The starting design was a 119-residue nanobody, modelled against a helical face of dynein light chain and the loop and strand beside it.

Target sequence: MAASRKAIHYYPLIRHADLCEETKHECVEIIVASCEKFPSNHEAAAKQIKETLDKRCGPSWHCVVGETFALEISYETKNIIYMFLNSNLGVCAWKCS

Starting nanobody: EVQLVESGGGLVKPGGSLRLSCAASGFTFEDYTMAWFRQAPGKEREFVSKINIFDTTYYADSVKGRFTISRDNAKNSLYLQMNSLRAEDTAVYYCARINYIYYGYEYIWGQGTLVTVSS

Modelled complex:
Amino acid sequence: MAASRKAIHYYPLIRHADLCEETKHECVEIIVASCEKFPSNHEAAAKQIKETLDKRCGPSWHCVVGETFALEISYETKNIIYMFLNSNLGVCAWKCS
Amino acid sequence: EVQLVESGGGLVKPGGSLRLSCAASGFTFEDYTMAWFRQAPGKEREFVSKINIFDTTYYADSVKGRFTISRDNAKNSLYLQMNSLRAEDTAVYYCARINYIYYGYEYIWGQGTLVTVSS
């Protein structure tokens, strides 16, 4: 309960990033802001992340948001980020045309 | 070089209003979450308000309903409208840019602007 009031900013932990530096910043801001907006609706967060990345960084981005998943994918080089928010929420976003 | 320059502080009576401004330069302002913090003498710097890249706003409970954060991306400026000021609002107010790093976040701070609420 008290933790929700302390969550002024999600605490990101970047597990893996293969991105140019400018794109990494945009991805992290988009991911954090989207999860802040939809803290209980991971599908809505994933949709906003994907749509925003498509607009700002070009299509075609994909996104998974969840506390537990395994993932094996092909992605365009320099277009993937995998991170955690507050040590428990995983977010992976990648570009694949 | 990233710079954040606050202005608009001053002396005001209880119940009064002030509008703080923060001029940002050296980065793409609209791509960053921006925040206001404050620090009263002898106390730790505390969160006041933030506005993210989707213009969603958040407020500390102590200022909710009295303070309004806003941004003007065309002017690279962040604002804090402070109404119904109280003595406990006396502090140095800092503009901050959130900087996400591999393991958490840090802030890039301005120099601060002093707000004194006194009779």
């Amino acid at each position: 309960m008290a933790a929700s009031r302390k969550a002024i900013h999600y605490y990101p932990l970047i597990r893996h990033a293969d991105l140019c530096e400018e794109t990494k910043h945009e991805c992290v801001e988009i991911i954090v802001a989207s999860c802040e907006k939809f803290p209980s609706n991971h599908e809505a967060a994933a949709k906003q992340i994907k749509e925003t990345l498509d607009k700002r960084c070009g299509p075609s981005w994909h996104c998974v948001v969840g506390e537990t998943f395994a993932l094996e994918i092909s992605y365009e080089t320099k277009n993937i980020i995998y991170m955690f928010l507050n040590s428990n929420l995983g977010v992976c976003a990648w570009k694949c045309s | 070089e990233v710079q954040l320059v606050e202005s608009g502080g001053g002396l005001v009576k209880p119940g009064g209003s002030l509008r703080l401004s923060c001029a940002a330069s050296g980065f793409t302002f609209e791509d960053y979450t921006m925040a206001w913090f404050r620090q009263a003498p002898g106390k730790e710097r505390e969160f006041v308000s933030k506005i993210n890249i989707f213009d969603t706003t958040y407020y500390a409970d102590s200022v909710k309903g009295r303070f309004t954060i806003s941004r003007d991306n065309a002017k690279n400026s962040l604002y804090l409208q402070m109404n119904s000021l109280r003595a406990e609002d006396t502090a140095v107010y800092y503009c901050a840019r959130i900087n996400y790093i591999y393991y958490g976040y840090e802030y890039i701070w301005g120099q601060g602007t002093l707000v004194t609420v006194s009779s």

Every structure and binding outcome here was computed rather than measured. Residues are numbered sequentially along each chain, not by an antibody scheme.

The binder's CDR1 loop sat against target His25 and Glu29, while CDR2 covered target Ala33 and paired Lys50 with target Glu36. CDR3 followed the target from His9 to Ile14, making backbone hydrogen bonds along the way. Each variant was built on the best design so far, the parent, and compared with it. Swaps always refer to binder residues.

## Variant 1: position 105

Swapping in Tyr105Asn was predicted to leave the nanobody a weaker binder. The CDR3 tyrosine had rested against target His9 and Tyr11, which the shorter asparagine hardly reached, and binder Tyr107 lost its hydrogen bond to that histidine. Poorer coverage of this loop probably explained the drop, and tyrosine stayed.

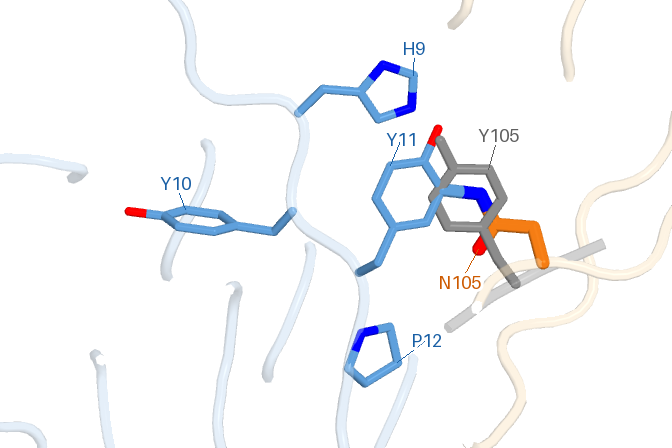
Tyr105Asn beside target His9 and Tyr11, with the old side chain gray, the new one orange and target residues blue. Dashes in these pictures mark polar contacts in a single prediction; the text goes by what most predictions agree on, which may be fewer bonds.

## Variant 2: position 103

The Tyr103Phe variant was predicted to engage the target about as strongly as the parent did. Both CDR3 residues touched target Leu13 and bonded to target Tyr11 through their backbone, so the hydroxyl appeared dispensable. The swap was not kept.

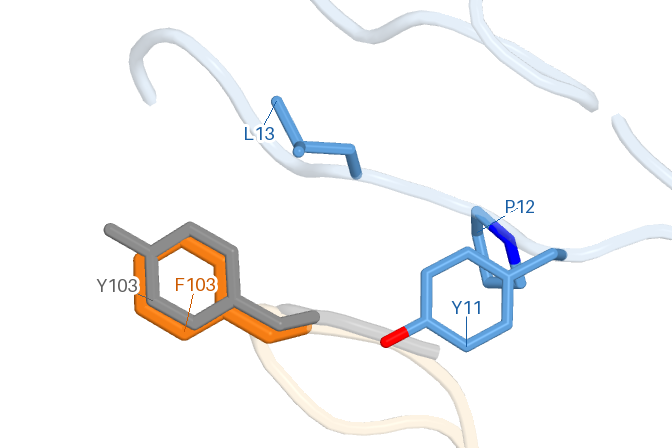
Tyr103Phe beside target Tyr11 and Leu13.

## Variant 3: positions 31, 50 and 100

Variant Asp31Leu+Lys50Leu+Tyr100Ile behaved in the models as a severely compromised binder and was dropped. Leu50 could not replace lysine's salt bridge to target Glu36 or its hydrogen bonds to target Ile8 and His9. Leu31 traded a salt bridge with target Arg56 for simple contact, and Ile100 lost target Glu29. Losing the lysine was a plausible cause, though not an isolated one.

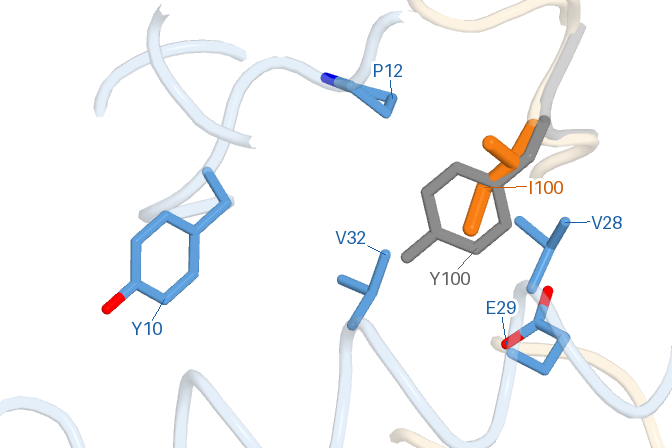
Tyr100Ile among target Pro12, Val28, Glu29 and Val32.

## Variant 4: position 31

Swapping in Asp31Thr made the nanobody a stronger predicted binder. The CDR1 aspartate had formed a salt bridge with target Arg56 but sat close to negatively charged target Glu26. Threonine kept the backbone hydrogen bond to target His25 and added one from its side chain. That bond and the relief from repulsion apparently outweighed the lost bridge, and this became the parent.

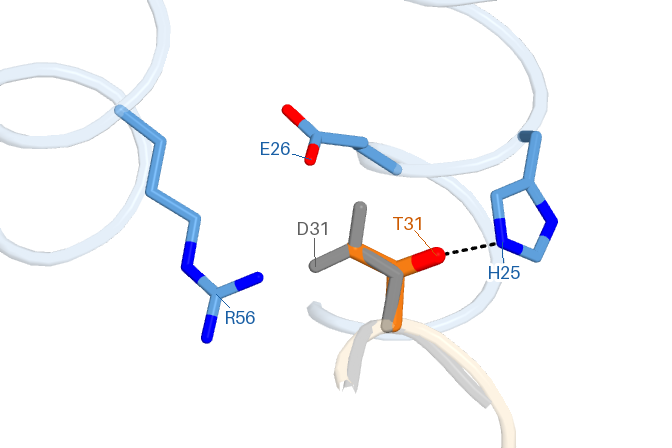
Asp31Thr near target His25, Glu26 and Arg56.

## Variant 5: positions 52, 58 and 102

The Asn52Ile+Tyr58Arg+Tyr102Trp variant engaged the target less strongly than the parent in the models. Ile52 still touched target Ala33, Arg58 gained a salt bridge to target Glu36, and Trp102 kept its hold on target Ile14 while reaching Ala17. These contacts did not explain the decline. The parent stood.

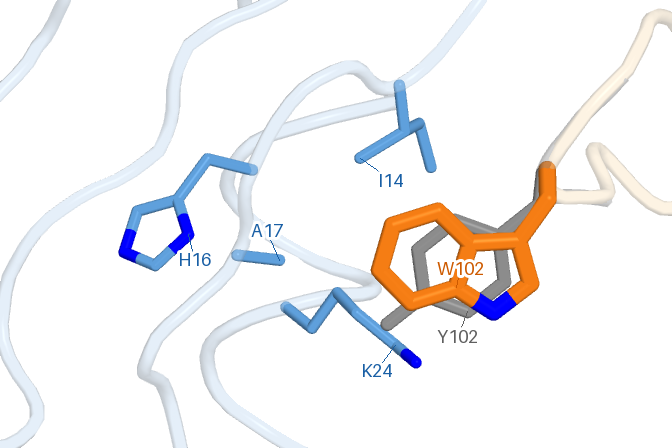
Tyr102Trp beside target Ile14 and Ala17.

## Variant 6: positions 31, 58 and 105

Variant Thr31Asp+Tyr58Ser+Tyr105Glu was computed to be roughly equivalent to the parent and was not kept. Asp31 exchanged bonds to target His25 for the bridge to target Arg56, and Ser58 lost contact with target Glu36. Glu105 gave up the ring's packing but hydrogen-bonded to target His9, perhaps compensating as binder Ile98 and Tyr107 let go of it.

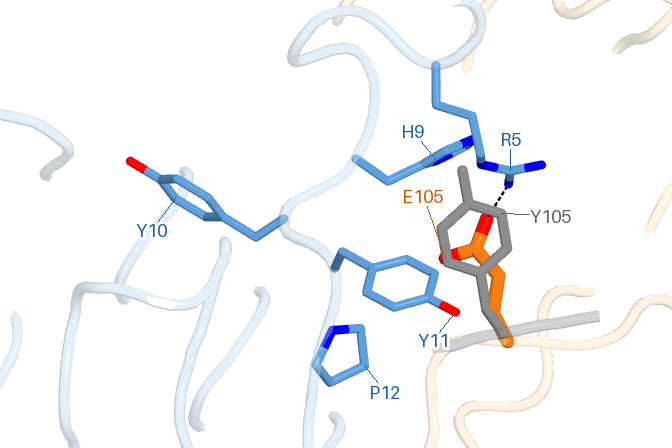
Tyr105Glu near target His9 and Tyr11.

## Variant 7: positions 32, 53 and 105

Swapping in Tyr32Glu+Ile53Val+Tyr105Ser left a far weaker predicted binder, which was discarded. Glu32 brought a negative charge near target Glu29, Val53 only grazed the helix that isoleucine had leaned on, and Ser105 largely withdrew from target His9 and Tyr11. Binder Thr31 also lost its bonds to target His25. Any of these could have contributed.

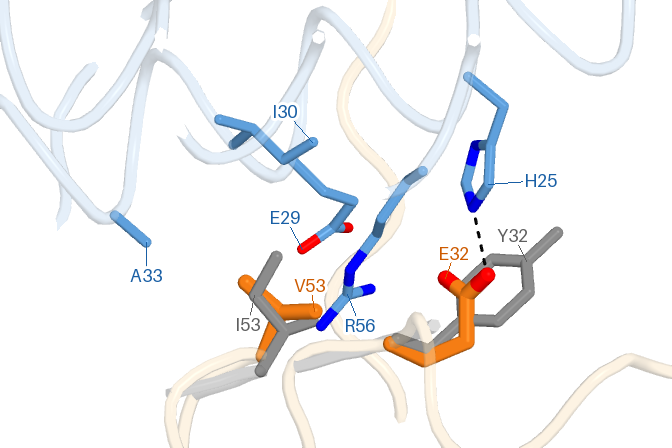
Ile53Val and Tyr32Glu with target His25, Glu29, Ile30 and Ala33.

## Variant 8: position 98

The Ile98Val variant was expected to engage the target about as strongly as the parent. Valine, one carbon smaller, still reached target His9 from CDR3, suggesting that the extra carbon added little. The parent was unchanged.

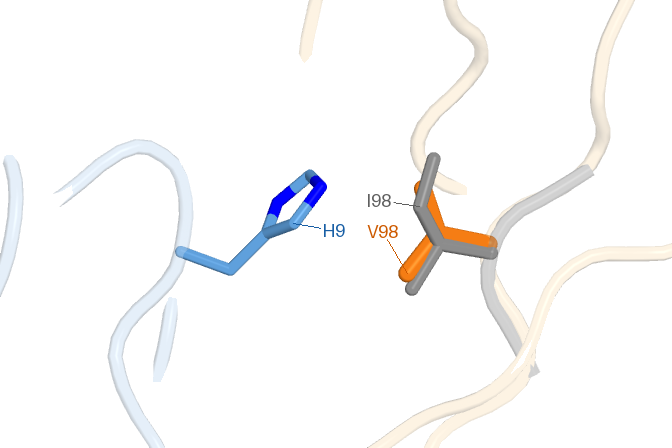
Ile98Val next to target His9.

## Variant 9: positions 100, 104 and 105

Variant Tyr100Met+Gly104Glu+Tyr105Leu behaved as a much poorer binder in the predictions and was dropped. Met100 lost target Glu29, and Leu105 touched target His9 and Pro12 but no longer Tyr11. Glu104 made no lasting contact, forfeiting glycine's backbone bond to target Pro12. Glycine may allow a backbone shape that CDR3 needs, but that swap was never tested alone.

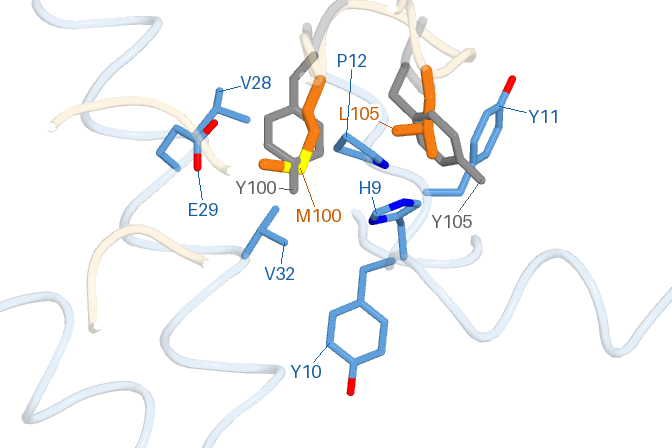
Tyr100Met and Tyr105Leu with target His9, Pro12, Val28 and Val32.

## Variant 10: position 50

Swapping in Lys50Arg left predicted binding about equally good. Arginine preserved the salt bridge to target Glu36 and the hydrogen bonds to target His9 and the Ile8 backbone. Either long, positive side chain seemed to suit this CDR2 site, and lysine stayed.

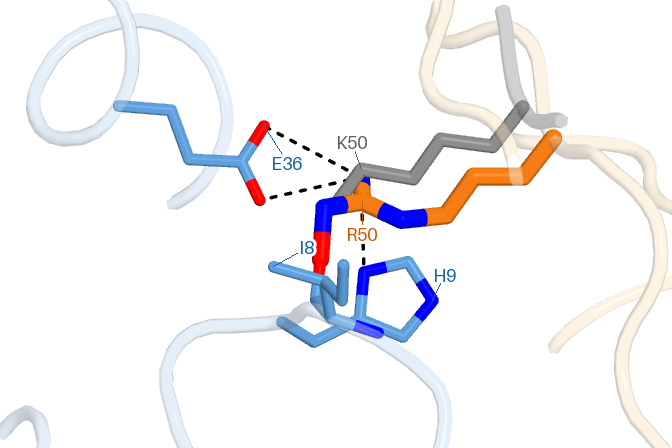
Lys50Arg with target Ile8, His9 and Glu36.

## Variant 11: positions 52, 53 and 103

The Asn52Gly+Ile53Leu+Tyr103Phe variant was predicted to engage less strongly than the parent and was set aside. Gly52 and Leu53 both lost contact with target Ala33, while Phe103 kept tyrosine's contacts. Since Tyr103Phe alone had been neutral, the CDR2 swaps were the likelier cause.

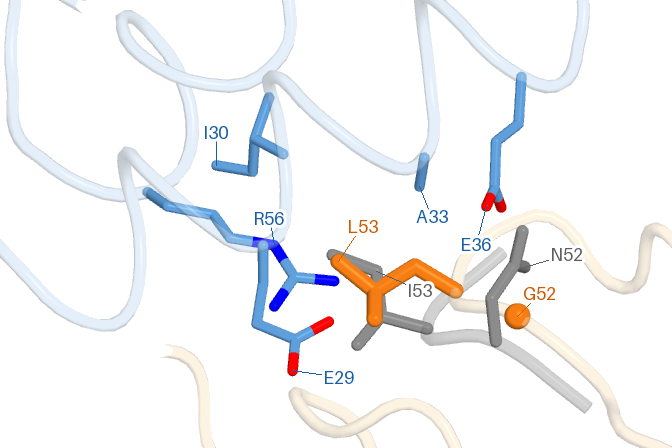
Ile53Leu and Asn52Gly near target Glu29, Ile30 and Ala33.

## Variant 12: positions 31, 58 and 100

Variant Thr31Asn+Tyr58Arg+Tyr100Ile was modelled as about equal to the parent, which stayed. Asn31 hydrogen-bonded to target His25 and Arg56, Arg58 left target Glu36, and Ile100 this time retained all of tyrosine's partners. Binder Tyr105 gained contacts with target Tyr10 and Pro12, possibly offsetting a looser hold on target His9.

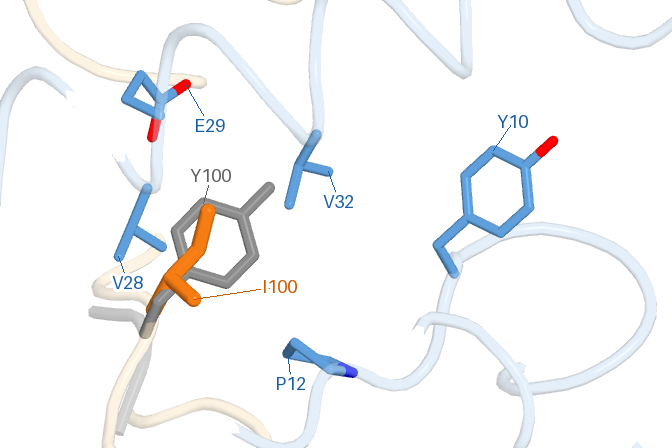
Tyr100Ile beside target Pro12, Val28, Glu29 and Val32.

## Variant 13: positions 50, 54 and 105

Swapping in Lys50Met+Phe54Gly+Tyr105Thr produced a far weaker computed binder. Met50 lost lysine's polar bonds, Gly54 vacated the patch around target Ala33, Gln48 and Thr52, and Thr105 had no stable partner. The nanobody shifted, and its Gly104 lost the bond to target Pro12. With several anchors removed together, no single swap could be blamed, and none was kept.

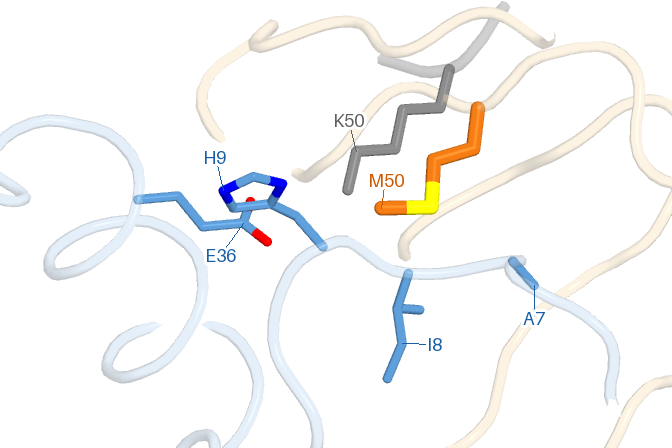
Lys50Met near target Ile8, His9 and Glu36.

## Variant 14: position 54

The Phe54Leu variant was predicted to engage the target more strongly than the parent, and replaced it. Leucine kept contact with target Ala33 and Gln48 but not Thr52. Meanwhile, binder Thr31 reached target Glu26, and binder Ile53 reached target Arg56. The smaller hydrophobic side chain may have let CDR2 settle closer to the helices.

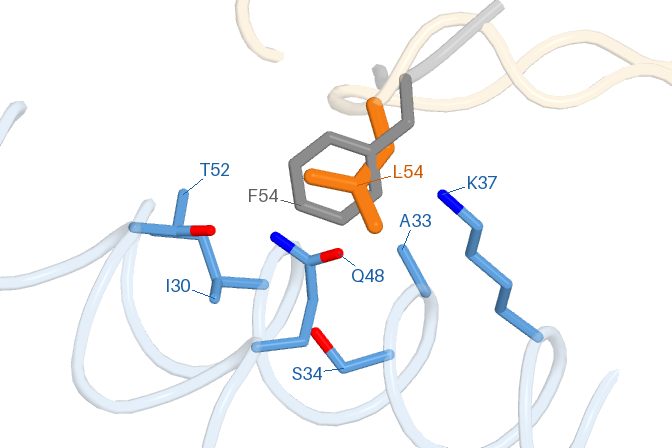
Phe54Leu among target Ala33, Gln48 and Thr52.

## Variant 15: position 31

Variant Thr31Asp behaved as a compromised binder in the models, so threonine stayed. Aspartate regained the bridge to target Arg56, but lost the side-chain bond to target His25 and again put its charge near target Glu26. This mirrored variant 4, suggesting that the accompanying swaps or different parent in variant 6 had masked the cost.

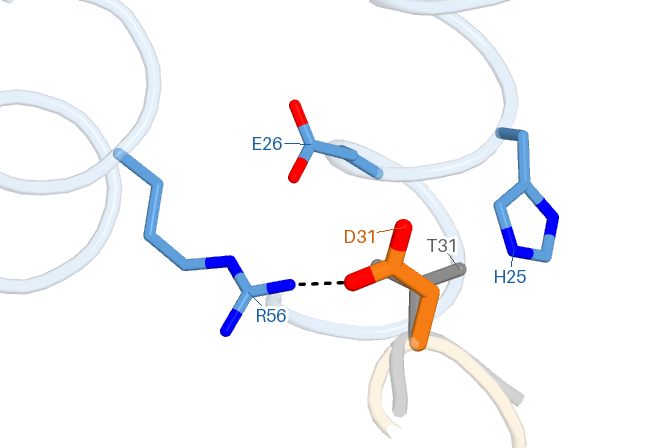
Thr31Asp with target His25, Glu26 and Arg56.

## Variant 16: position 102

Swapping in Tyr102Ile gave an about equally good predicted binder and was not carried forward. Isoleucine lost the ring's packing against target Ile14 but preserved the backbone hydrogen bond to it, which seemed the more important interaction.

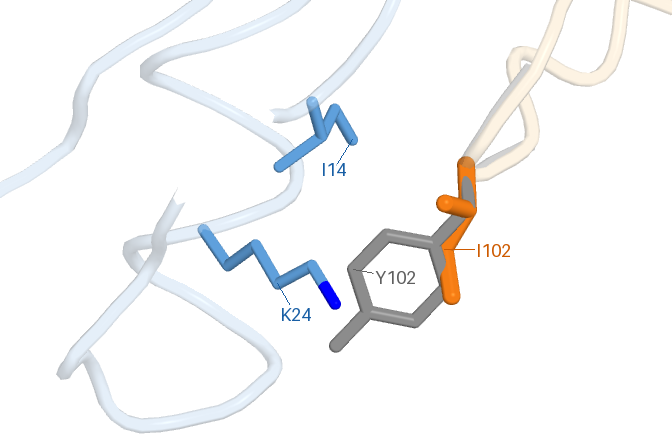
Tyr102Ile beside target Ile14 and Lys24.

## Variant 17: positions 52, 98 and 103

The Asn52Asp+Ile98Val+Tyr103Leu variant was computed to engage more strongly than the parent, and all its swaps were kept. Asp52 still touched target Ala33, despite the like charge of target Glu36 nearby. Val98 held target His9, Leu103 held target Tyr11 and Leu13, and binder Leu54 gained target Ser34. These small changes did not clearly explain the gain, and Ile98Val alone had been neutral.

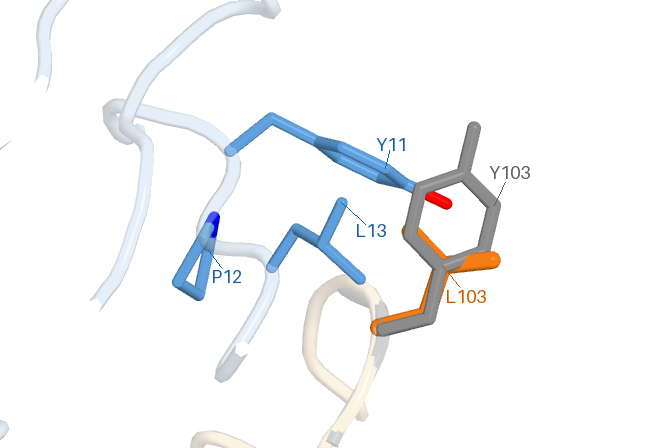
Tyr103Leu beside target Tyr11 and Leu13.

## The final design and what the target wants

The best design overall carried Asp31Thr+Asn52Asp+Phe54Leu+Ile98Val+Tyr103Leu. It was predicted to bind far better than the start, with a confidently modelled interface.

Final nanobody: EVQLVESGGGLVKPGGSLRLSCAASGFTFETYTMAWFRQAPGKEREFVSKIDILDTTYYADSVKGRFTISRDNAKNSLYLQMNSLRAEDTAVYYCARVNYIYLGYEYIWGQGTLVTVSS

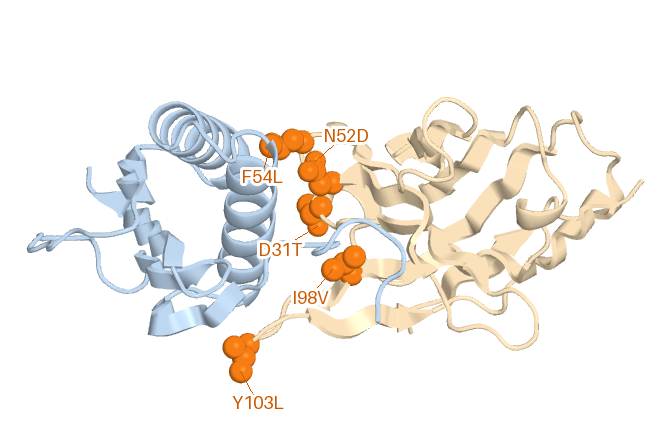
The final complex, with the target pale blue, the binder pale orange and side chains that differ from the start as orange spheres.

Against the helices, the predictions favored a neutral hydrogen-bonding threonine at binder position 31, facing target His25, and leucine over phenylalanine at 54, facing target Ala33. Single swaps supported both. Position 50 accepted lysine or arginine to link target Glu36 with the neighboring loop. Isoleucine at 53 and a bulky residue at 100 covered the helix, although they were only tested in combinations.

Along the target's loop and strand, the predictions favored preserving backbone bonds from binder positions 102 and 104 to target Ile14 and Pro12, with a side chain at 105, such as tyrosine, that could engage target His9. Positions 98, 102 and 103 tolerated other hydrophobic residues.

The models argued most directly against aspartate at binder position 31 and asparagine at 105. They also disfavored combinations that removed the positive charge at 50, cut 52 or 54 back to glycine, or put glutamate at 32 or 104.